Reading a nanobody interface on the toxin RelE, one change at a time

The surface that this nanobody covers on RelE, the toxin of a bacterial toxin-antitoxin pair, joins a helix end rich in valine and threonine to a neighboring patch of strand and loop. Greasy side chains sit there beside exposed backbone, with lysines and an acid at the edges. All structures and outcomes here are computed estimates, not measurements, and only experiments could confirm them.

Target, RelE: MQVIFDDRGCKSFFKKYNRQKKIIKDLIEKAIVKEVTTGMTKIKLASRKRIKGQKIYEFRLNLGTIGSARIAFSVFKDQATIYFISKDIEKASFSKAFEKILR
Starting nanobody: EVQLVESGGGLVQPGGSLRLSCAASGRTSGVYLVGWFRQAPGKGRELVASIFLGDGTTYYPDSVEGRFTISRDNAKRMVYLQMNSLRAEDTAVYYCAAAAGGVSKPGYAYWGQGTQVTVSS

Co-folded model of the target and the binder:
Amino acid sequence: MQVIFDDRGCKSFFKKYNRQKKIIKDLIEKAIVKEVTTGMTKIKLASRKRIKGQKIYEFRLNLGTIGSARIAFSVFKDQATIYFISKDIEKASFSKAFEKILR
Amino acid sequence: EVQLVESGGGLVQPGGSLRLSCAASGRTSGVYLVGWFRQAPGKGRELVASIFLGDGTTYYPDSVEGRFTISRDNAKRMVYLQMNSLRAEDTAVYYCAAAAGGVSKPGYAYWGQGTQVTVSS
Repeated sequence: MQVIFDDRGCKSFFKKYNRQKKIIKDLIEKAIVKEVTTGMTKIKLASRKRIKGQKIYEFRLNLGTIGSARIAFSVFKDQATIYFISKDIEKASFSKAFEKILR
Repeated sequence: EVQLVESGGGLVQPGGSLRLSCAASGRTSGVYLVGWFRQAPGKGRELVASIFLGDGTTYYPDSVEGRFTISRDNAKRMVYLQMNSLRAEDTAVYYCAAAAGGVSKPGYAYWGQGTQVTVSS
């Protein structure tokens, strides 16, 4: 499965955690593959909006030494796109921040 | 619009092997992921193997410890589960399931009827 990070919502996060970027990408990729292959049971809608006709989901994951974070993503065939990453683990605050990026 | 039919289940002794088959039919062009799940009595359904049909990437949970191998034959629309070194705790109904693009439900949208695997001496 291919995992793509969208610059618009992910660039500032990876600038902040530049030293751990490789490890964080690997952790996110493994978590996405696990969630997709196990049936996407831990997800919720990140927004009422769609991107390229696809629903956008979010879930919380552990990023090792930097702690928990939330991501917004979609899956189309064997490609996942990560649209947003944030340390803001409260769902309402995360959703507001993500929807500002969509504008 | 996708139909899945499992076969190859049966009774086997501990340490034995079985090969399960999943035949897909219907509008299969959108299917990108196939998984094998099992459900023992009184337990929830759990994934035991999955494969991405495009690149052939596989995923296995720790519970199968390298004893199970999933494979595909896209030309025949078949997915297989090779189960080796079977144990009593592998006794379950095994289901083939598929995820497809363009459906409203996230995850595995299509499921087979299941095939019984019983590991007993």

Numbering runs sequentially along each chain. On the target, V33, K34, V36, T37 and T38 lie in the helix, M1, Y57 and V75 in strands, and G39, M40, I43, K55, K77 and D78 in loops. The binder reaches them with its three CDR loops and framework residue L47. Each trial alters the reference, meaning the best design so far, which at first is the starting nanobody.

Suppose L33 in CDR1 becomes glutamine and S50 in CDR2 becomes leucine (L33Q and S50L). Does the pair help? It is strongly disfavored by the calculation, and the reference stays. In the reference, L33 lies against target V36 and T37, and S50 against T37. The variant has no reliable predicted placement, so its new contacts can't be read. A likely reason is that polar glutamine suits the greasy V36 poorly, but the two changes can't be separated.

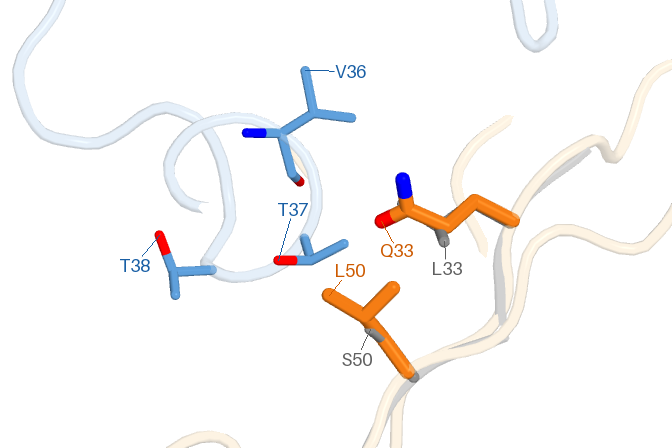
Close-up of L33Q and S50L, the variant laid onto the earlier design's pose, with target V36, T37 and T38; the old side chain is gray, the new one orange and the target's residues blue. Only one of the repeated predictions is pictured each time, with dashes for its possible hydrogen bonds; the description keeps to bonds found in a majority of the models.

What if two aromatic residues shrink, Y32V in CDR1 and F52N in CDR2? The variant is expected to be a far weaker binder, so the reference is kept. Y32 had covered target V75 and K77, while F52 touched M1, V36, T37 and D78. Again the model finds no dependable pose. Trading F52's broad greasy ring for a small polar side chain probably costs contact, though Y32V may share the blame.

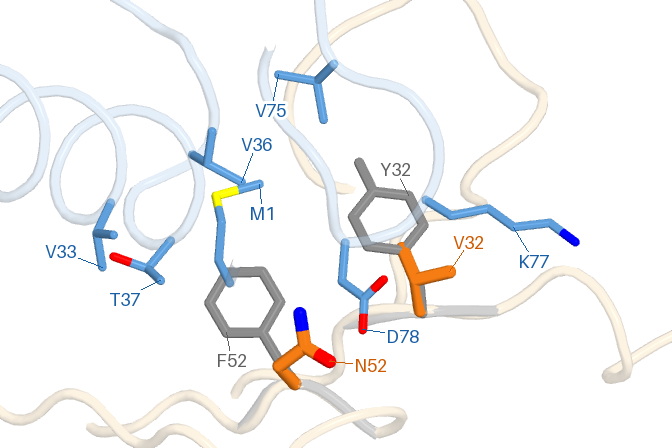
Close-up of Y32V and F52N, the variant laid onto the earlier design's pose, with target residues including M1, V36, V75, K77 and D78.

Now G54 in CDR2 becomes tyrosine and S104 in CDR3 becomes proline (G54Y and S104P). Better or worse? The pair is favored by the calculation and becomes the new reference. G54 had hardly met target D78; Y54 rests against it, and its backbone hydrogen-bonds to it. Residue 104 keeps its backbone hydrogen bond to K55. The added tyrosine surface may explain the gain, but S104P was not tested apart.

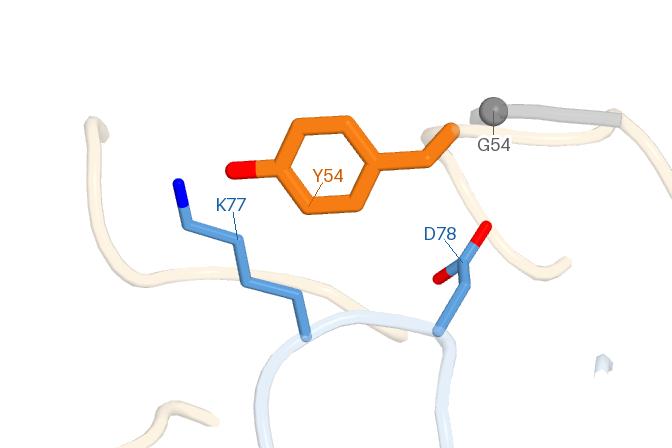
Close-up of G54Y with target K77 and D78.

Next come D55S in CDR2 and G107T in CDR3. Do they improve the new reference? They are expected to help, and both are carried forward. D55 had held its negative charge close to target D78. S55 keeps the side-chain hydrogen bond to the backbone of M1 and the backbone bond to D78, and adds a hydrogen bond to D78. T107 gains one to the backbone of V36. Relief of the acid-acid repulsion is a plausible reason, but the whole pose shifts, with contacts won and lost elsewhere, so credit stays shared.

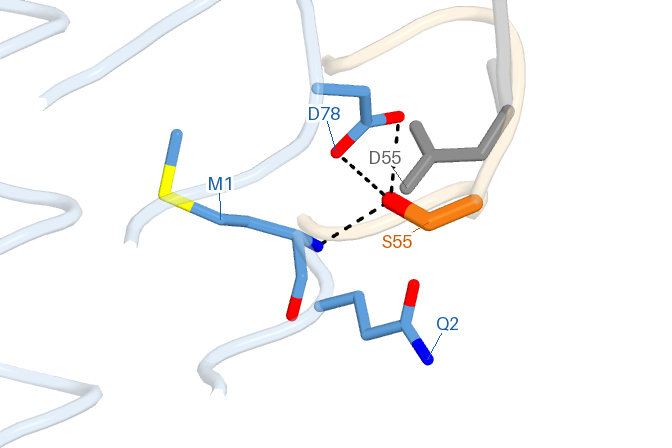
Close-up of D55S with target M1, Q2 and D78.

Can CDR3 take P104R together with K105S? The calculation disfavors the pair, and the reference stays. P104 had lain against target M40 and V75, and K105 had packed on M40 and hydrogen-bonded to its backbone. R104 and S105 make only glancing contacts, although V103 picks up M40 and V75. Serine is probably too short to replace the lysine's reach, but the trial can't say which change matters more.

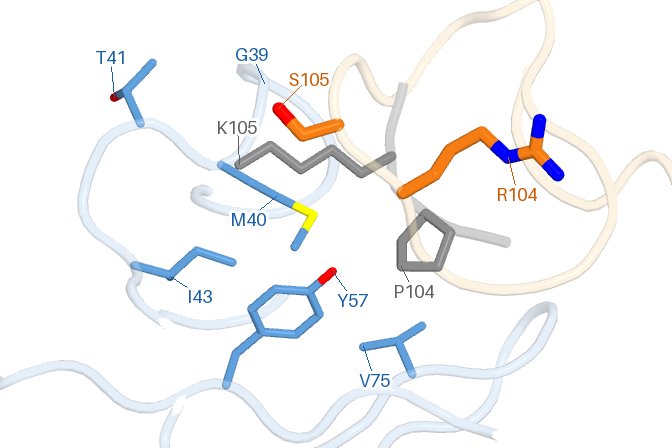
Close-up of P104R and K105S with target residues including M40, Y57 and V75.

What do two new acids do, Y59D in CDR2 and G102D in CDR3? This variant is expected to be a weaker binder and is set aside. Y59 had packed on target K34 and T37; D59 forms a salt bridge with K34 but loses T37. G102 gives up its backbone pairing with K77, and D102 finds no lasting partner. The new salt bridge evidently doesn't make up for the losses, perhaps because aspartate offers much less surface than tyrosine.

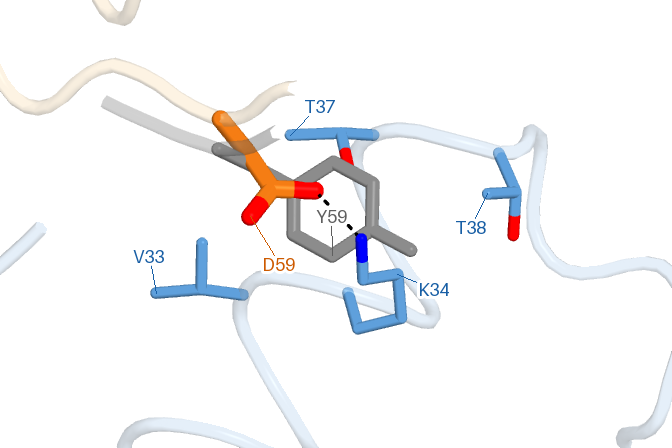
Close-up of Y59D with target V33, K34, T37 and T38.

Consider T107I and Y108E, neighbors in CDR3. Are they tolerated? They are strongly disfavored by the calculation, so the reference is unchanged. The T107 side chain had hydrogen-bonded to the backbone of target V36; I107 can't, and leans on T37 instead. Y108 had both packed on T37 and bonded to its backbone, and E108 keeps neither contact. Losing polar and aromatic contacts together is the likely cause, with the shares unknown.

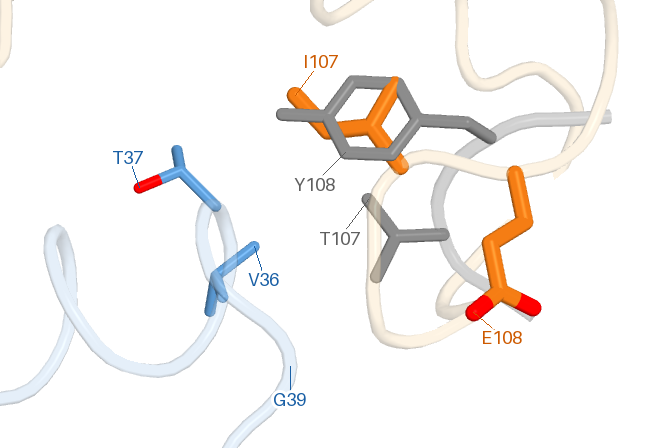
Close-up of T107I and Y108E with target V36, T37 and G39.

Would a smaller residue 59 and a larger residue 107 fit better, as Y59A and T107R? The pair is expected to hurt badly, and the reference holds. Y59 had covered target K34 and T37, and T107 had bonded to the backbone of V36. No trustworthy pose emerges for the variant. Alanine's lack of an aromatic ring may be part of the problem, but T107R could be as much to blame.

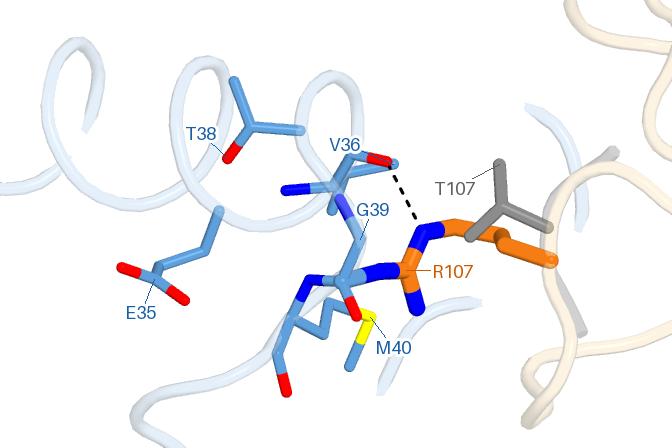
Close-up of T107R with target residues including V36, T38, G39 and M40.

Can histidine stand in for tyrosine twice, as Y32H in CDR1 and Y59H in CDR2? The calculation puts this variant far behind, and it is dropped. H32 still touches target K77, and H59 still touches K34 but no longer T37. Histidine's smaller ring may account for that lost contact. So modest a change doesn't really explain so large a drop.

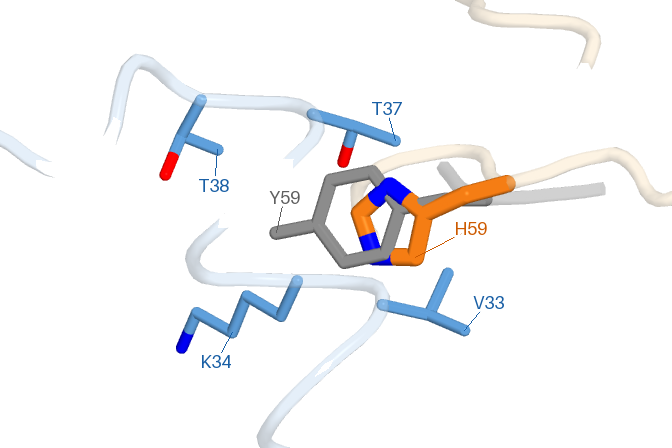
Close-up of Y59H with target V33, K34, T37 and T38.

What follows from adding one hydroxyl and one long charged chain, F52Y in CDR2 and G101K in CDR3? A far weaker binder is expected, and the reference remains. F52 had packed on target M1, V36 and D78, while G101 had only brushed F76. The variant's pose is not reliable. One possible reason is that lysine brings positive charge near K77, but F52Y may also contribute.

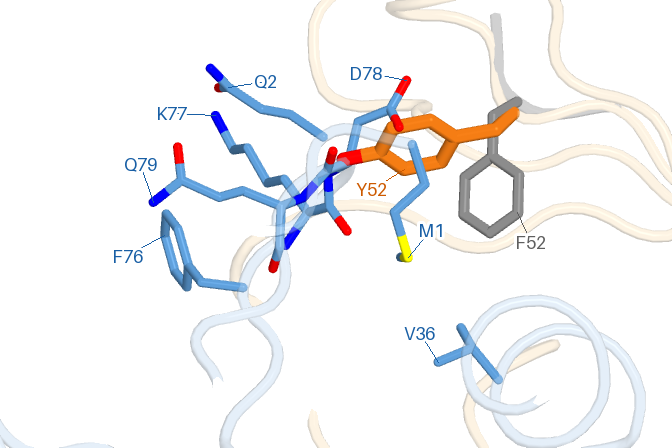
Close-up of F52Y, the variant laid onto the earlier design's pose, with target residues including M1, V36, K77 and D78.

Do small polar residues work as Y32N in CDR1 and L53T in CDR2? They are strongly disfavored by the calculation, and the reference stays put. Y32 had packed on target K77, while L53 had only skirted D78. The model can't place the variant with confidence. These modest starting contacts don't explain the size of the loss.

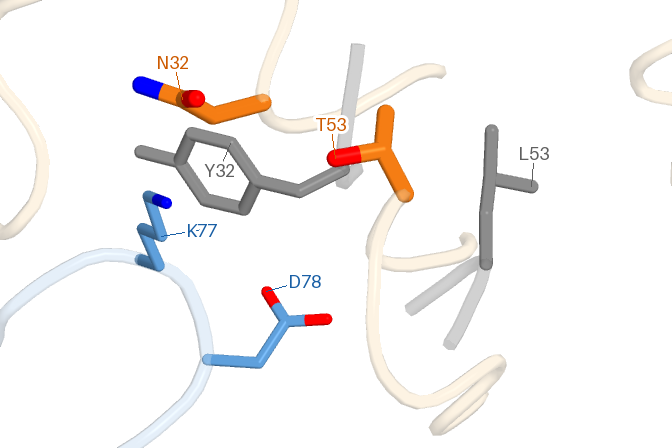
Close-up of Y32N and L53T with target K77 and D78.

What if Y32 in CDR1 is cut back to glycine while P104 in CDR3 becomes arginine (Y32G and P104R)? The pair is expected to help greatly, and it becomes the new reference. Y32 loses its packing on target K77, and P104 its packing on M40 and V75, while R104 sits near the like-charged K55. Elsewhere, S55 now packs on D78 and Y59 on V33, although S55 gives up its bond to the M1 backbone. The contacts don't explain so large a gain, and neither change can claim it alone.

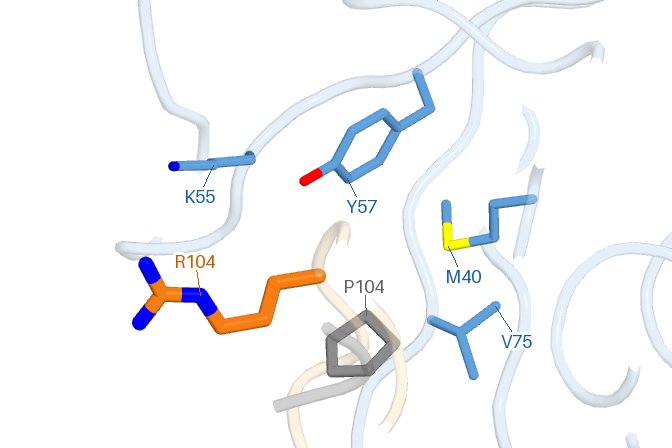
Close-up of P104R with target M40, K55, Y57 and V75.

From this new reference, does G32A in CDR1 with G101D in CDR3 add anything? The calculation sees practically no difference, so the reference is kept. A32, like G32, hardly reaches target D78. D101 keeps the backbone pairing with K77 and adds packing on F76 and K77, while S50 loses its contact with T37. Gain and loss may roughly cancel.

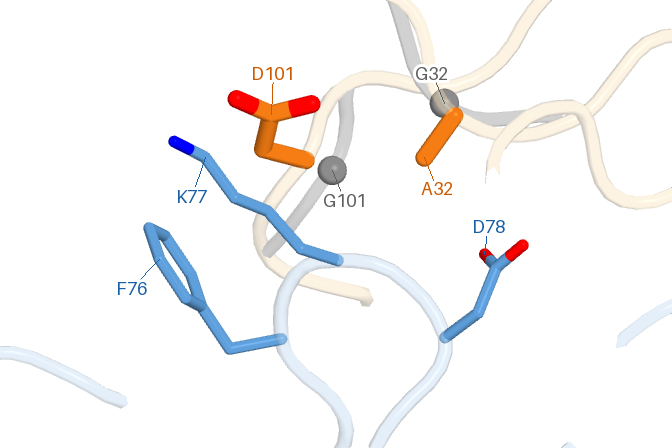
Close-up of G32A and G101D with target F76, K77 and D78.

How does the reference take G32D in CDR1 and Y59P in CDR2? Very poorly: the variant is expected to be a far weaker binder and is discarded. D32 stays at the margin of target D78. Y59 had packed on V33 and K34, and P59 keeps only V33. Nearby, F52 loses V33, and T57 loses both V33 and its bond to the M1 backbone. Proline has less surface than tyrosine, which fits the lost K34 contact, but G32D may add harm of its own.

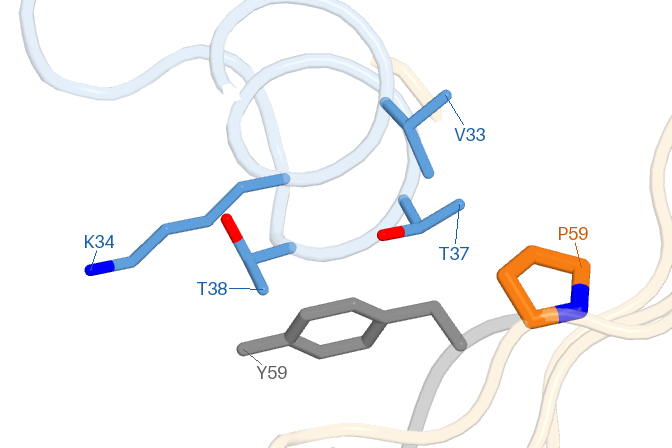
Close-up of Y59P with target V33, K34, T37 and T38.

What if CDR2 returns to its original residues, through Y54G and S55D? This is strongly disfavored by the calculation, and the reference stands. Y54 had packed on target K77 and D78 and bonded to D78 through its backbone; G54 barely meets D78. D55 regains a bond to the M1 backbone, but again sets an acid beside the acidic D78. That repulsion probably hurts, as does the missing tyrosine, in unknown proportion.

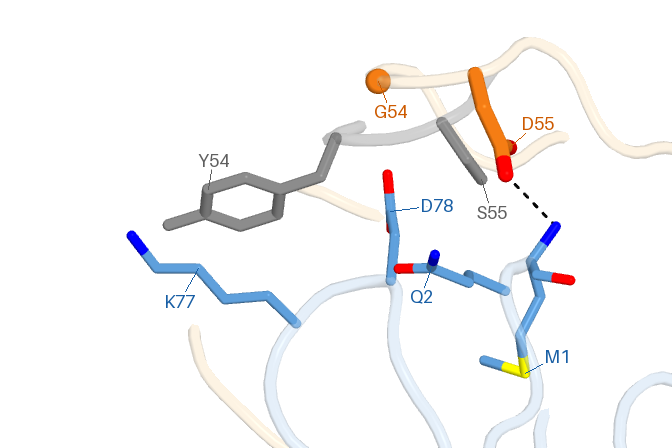
Close-up of Y54G and S55D with target M1, Q2, K77 and D78.

Can CDR2 hold still larger aromatics, S50Y and Y54W? The pair is expected to hurt severely, and the reference survives. S50 had touched target T37, and Y54 had covered K77 and D78. The variant gives no pose worth trusting. Tyrosine may simply be too bulky for position 50, though Y54W is not cleared.

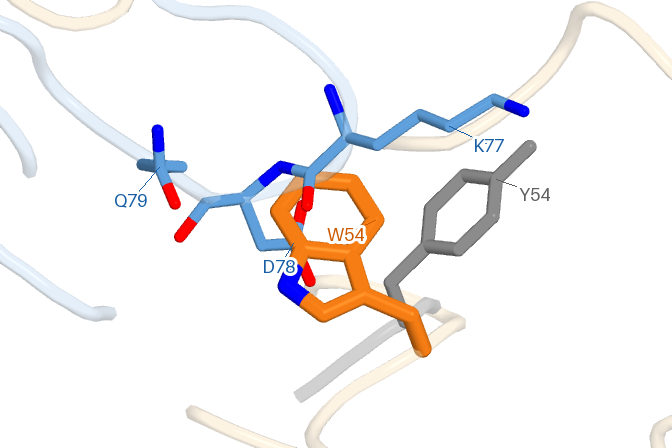
Close-up of Y54W, the variant laid onto the earlier design's pose, with target K77, D78 and Q79.

The best design overall is therefore the one that gained Y32G and P104R, on top of G54Y, D55S and G107T. It is predicted to bind far more strongly than the starting nanobody.

Final nanobody: EVQLVESGGGLVQPGGSLRLSCAASGRTSGVGLVGWFRQAPGKGRELVASIFLYSGTTYYPDSVEGRFTISRDNAKRMVYLQMNSLRAEDTAVYYCAAAAGGVRKPTYAYWGQGTQVTVSS

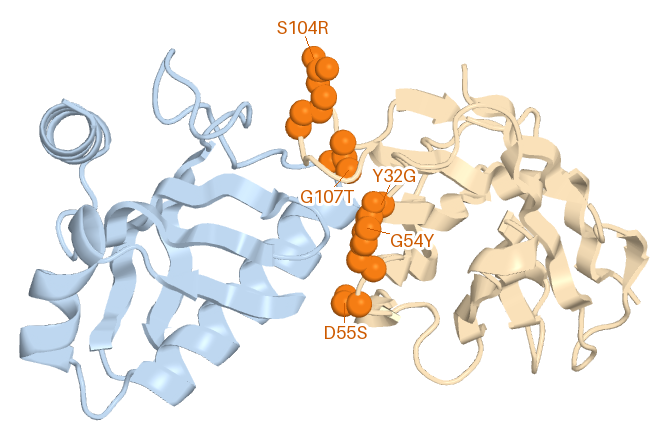
The whole final complex, target pale blue and binder pale orange, with the side chains that differ from the start shown as orange spheres.

What does this surface want from a binder? The predictions favor a CDR2 that lays F52 over target M1, V33, V36 and T37, Y54 over K77 and D78, and Y59 over V33 and K34. Every replacement tried for F52 and Y59 came out behind, though always beside a second change. Position 50 seems to prefer a small residue, since both larger ones fell far back, also in pairs. Position 55 favors a small, uncharged, polar serine; an acid there faces D78.

In CDR3, the modelled contacts favor hydrogen-bonding side chains that reach the target's exposed backbone: K105 to M40 and I43, T107 to V36, and Y108 to T37. Arginine at 104 appears in both a losing and a winning pair, so its value depends on its company or surroundings. At position 32 in CDR1, glycine and alanine sit in the strongest designs, while valine, histidine, asparagine and aspartate all appear in poor ones. What the predictions advise against is acid beside D78, lost aromatic surface in CDR2, and bulk at position 50. Since the changes came in pairs, each lesson is a lead to test singly.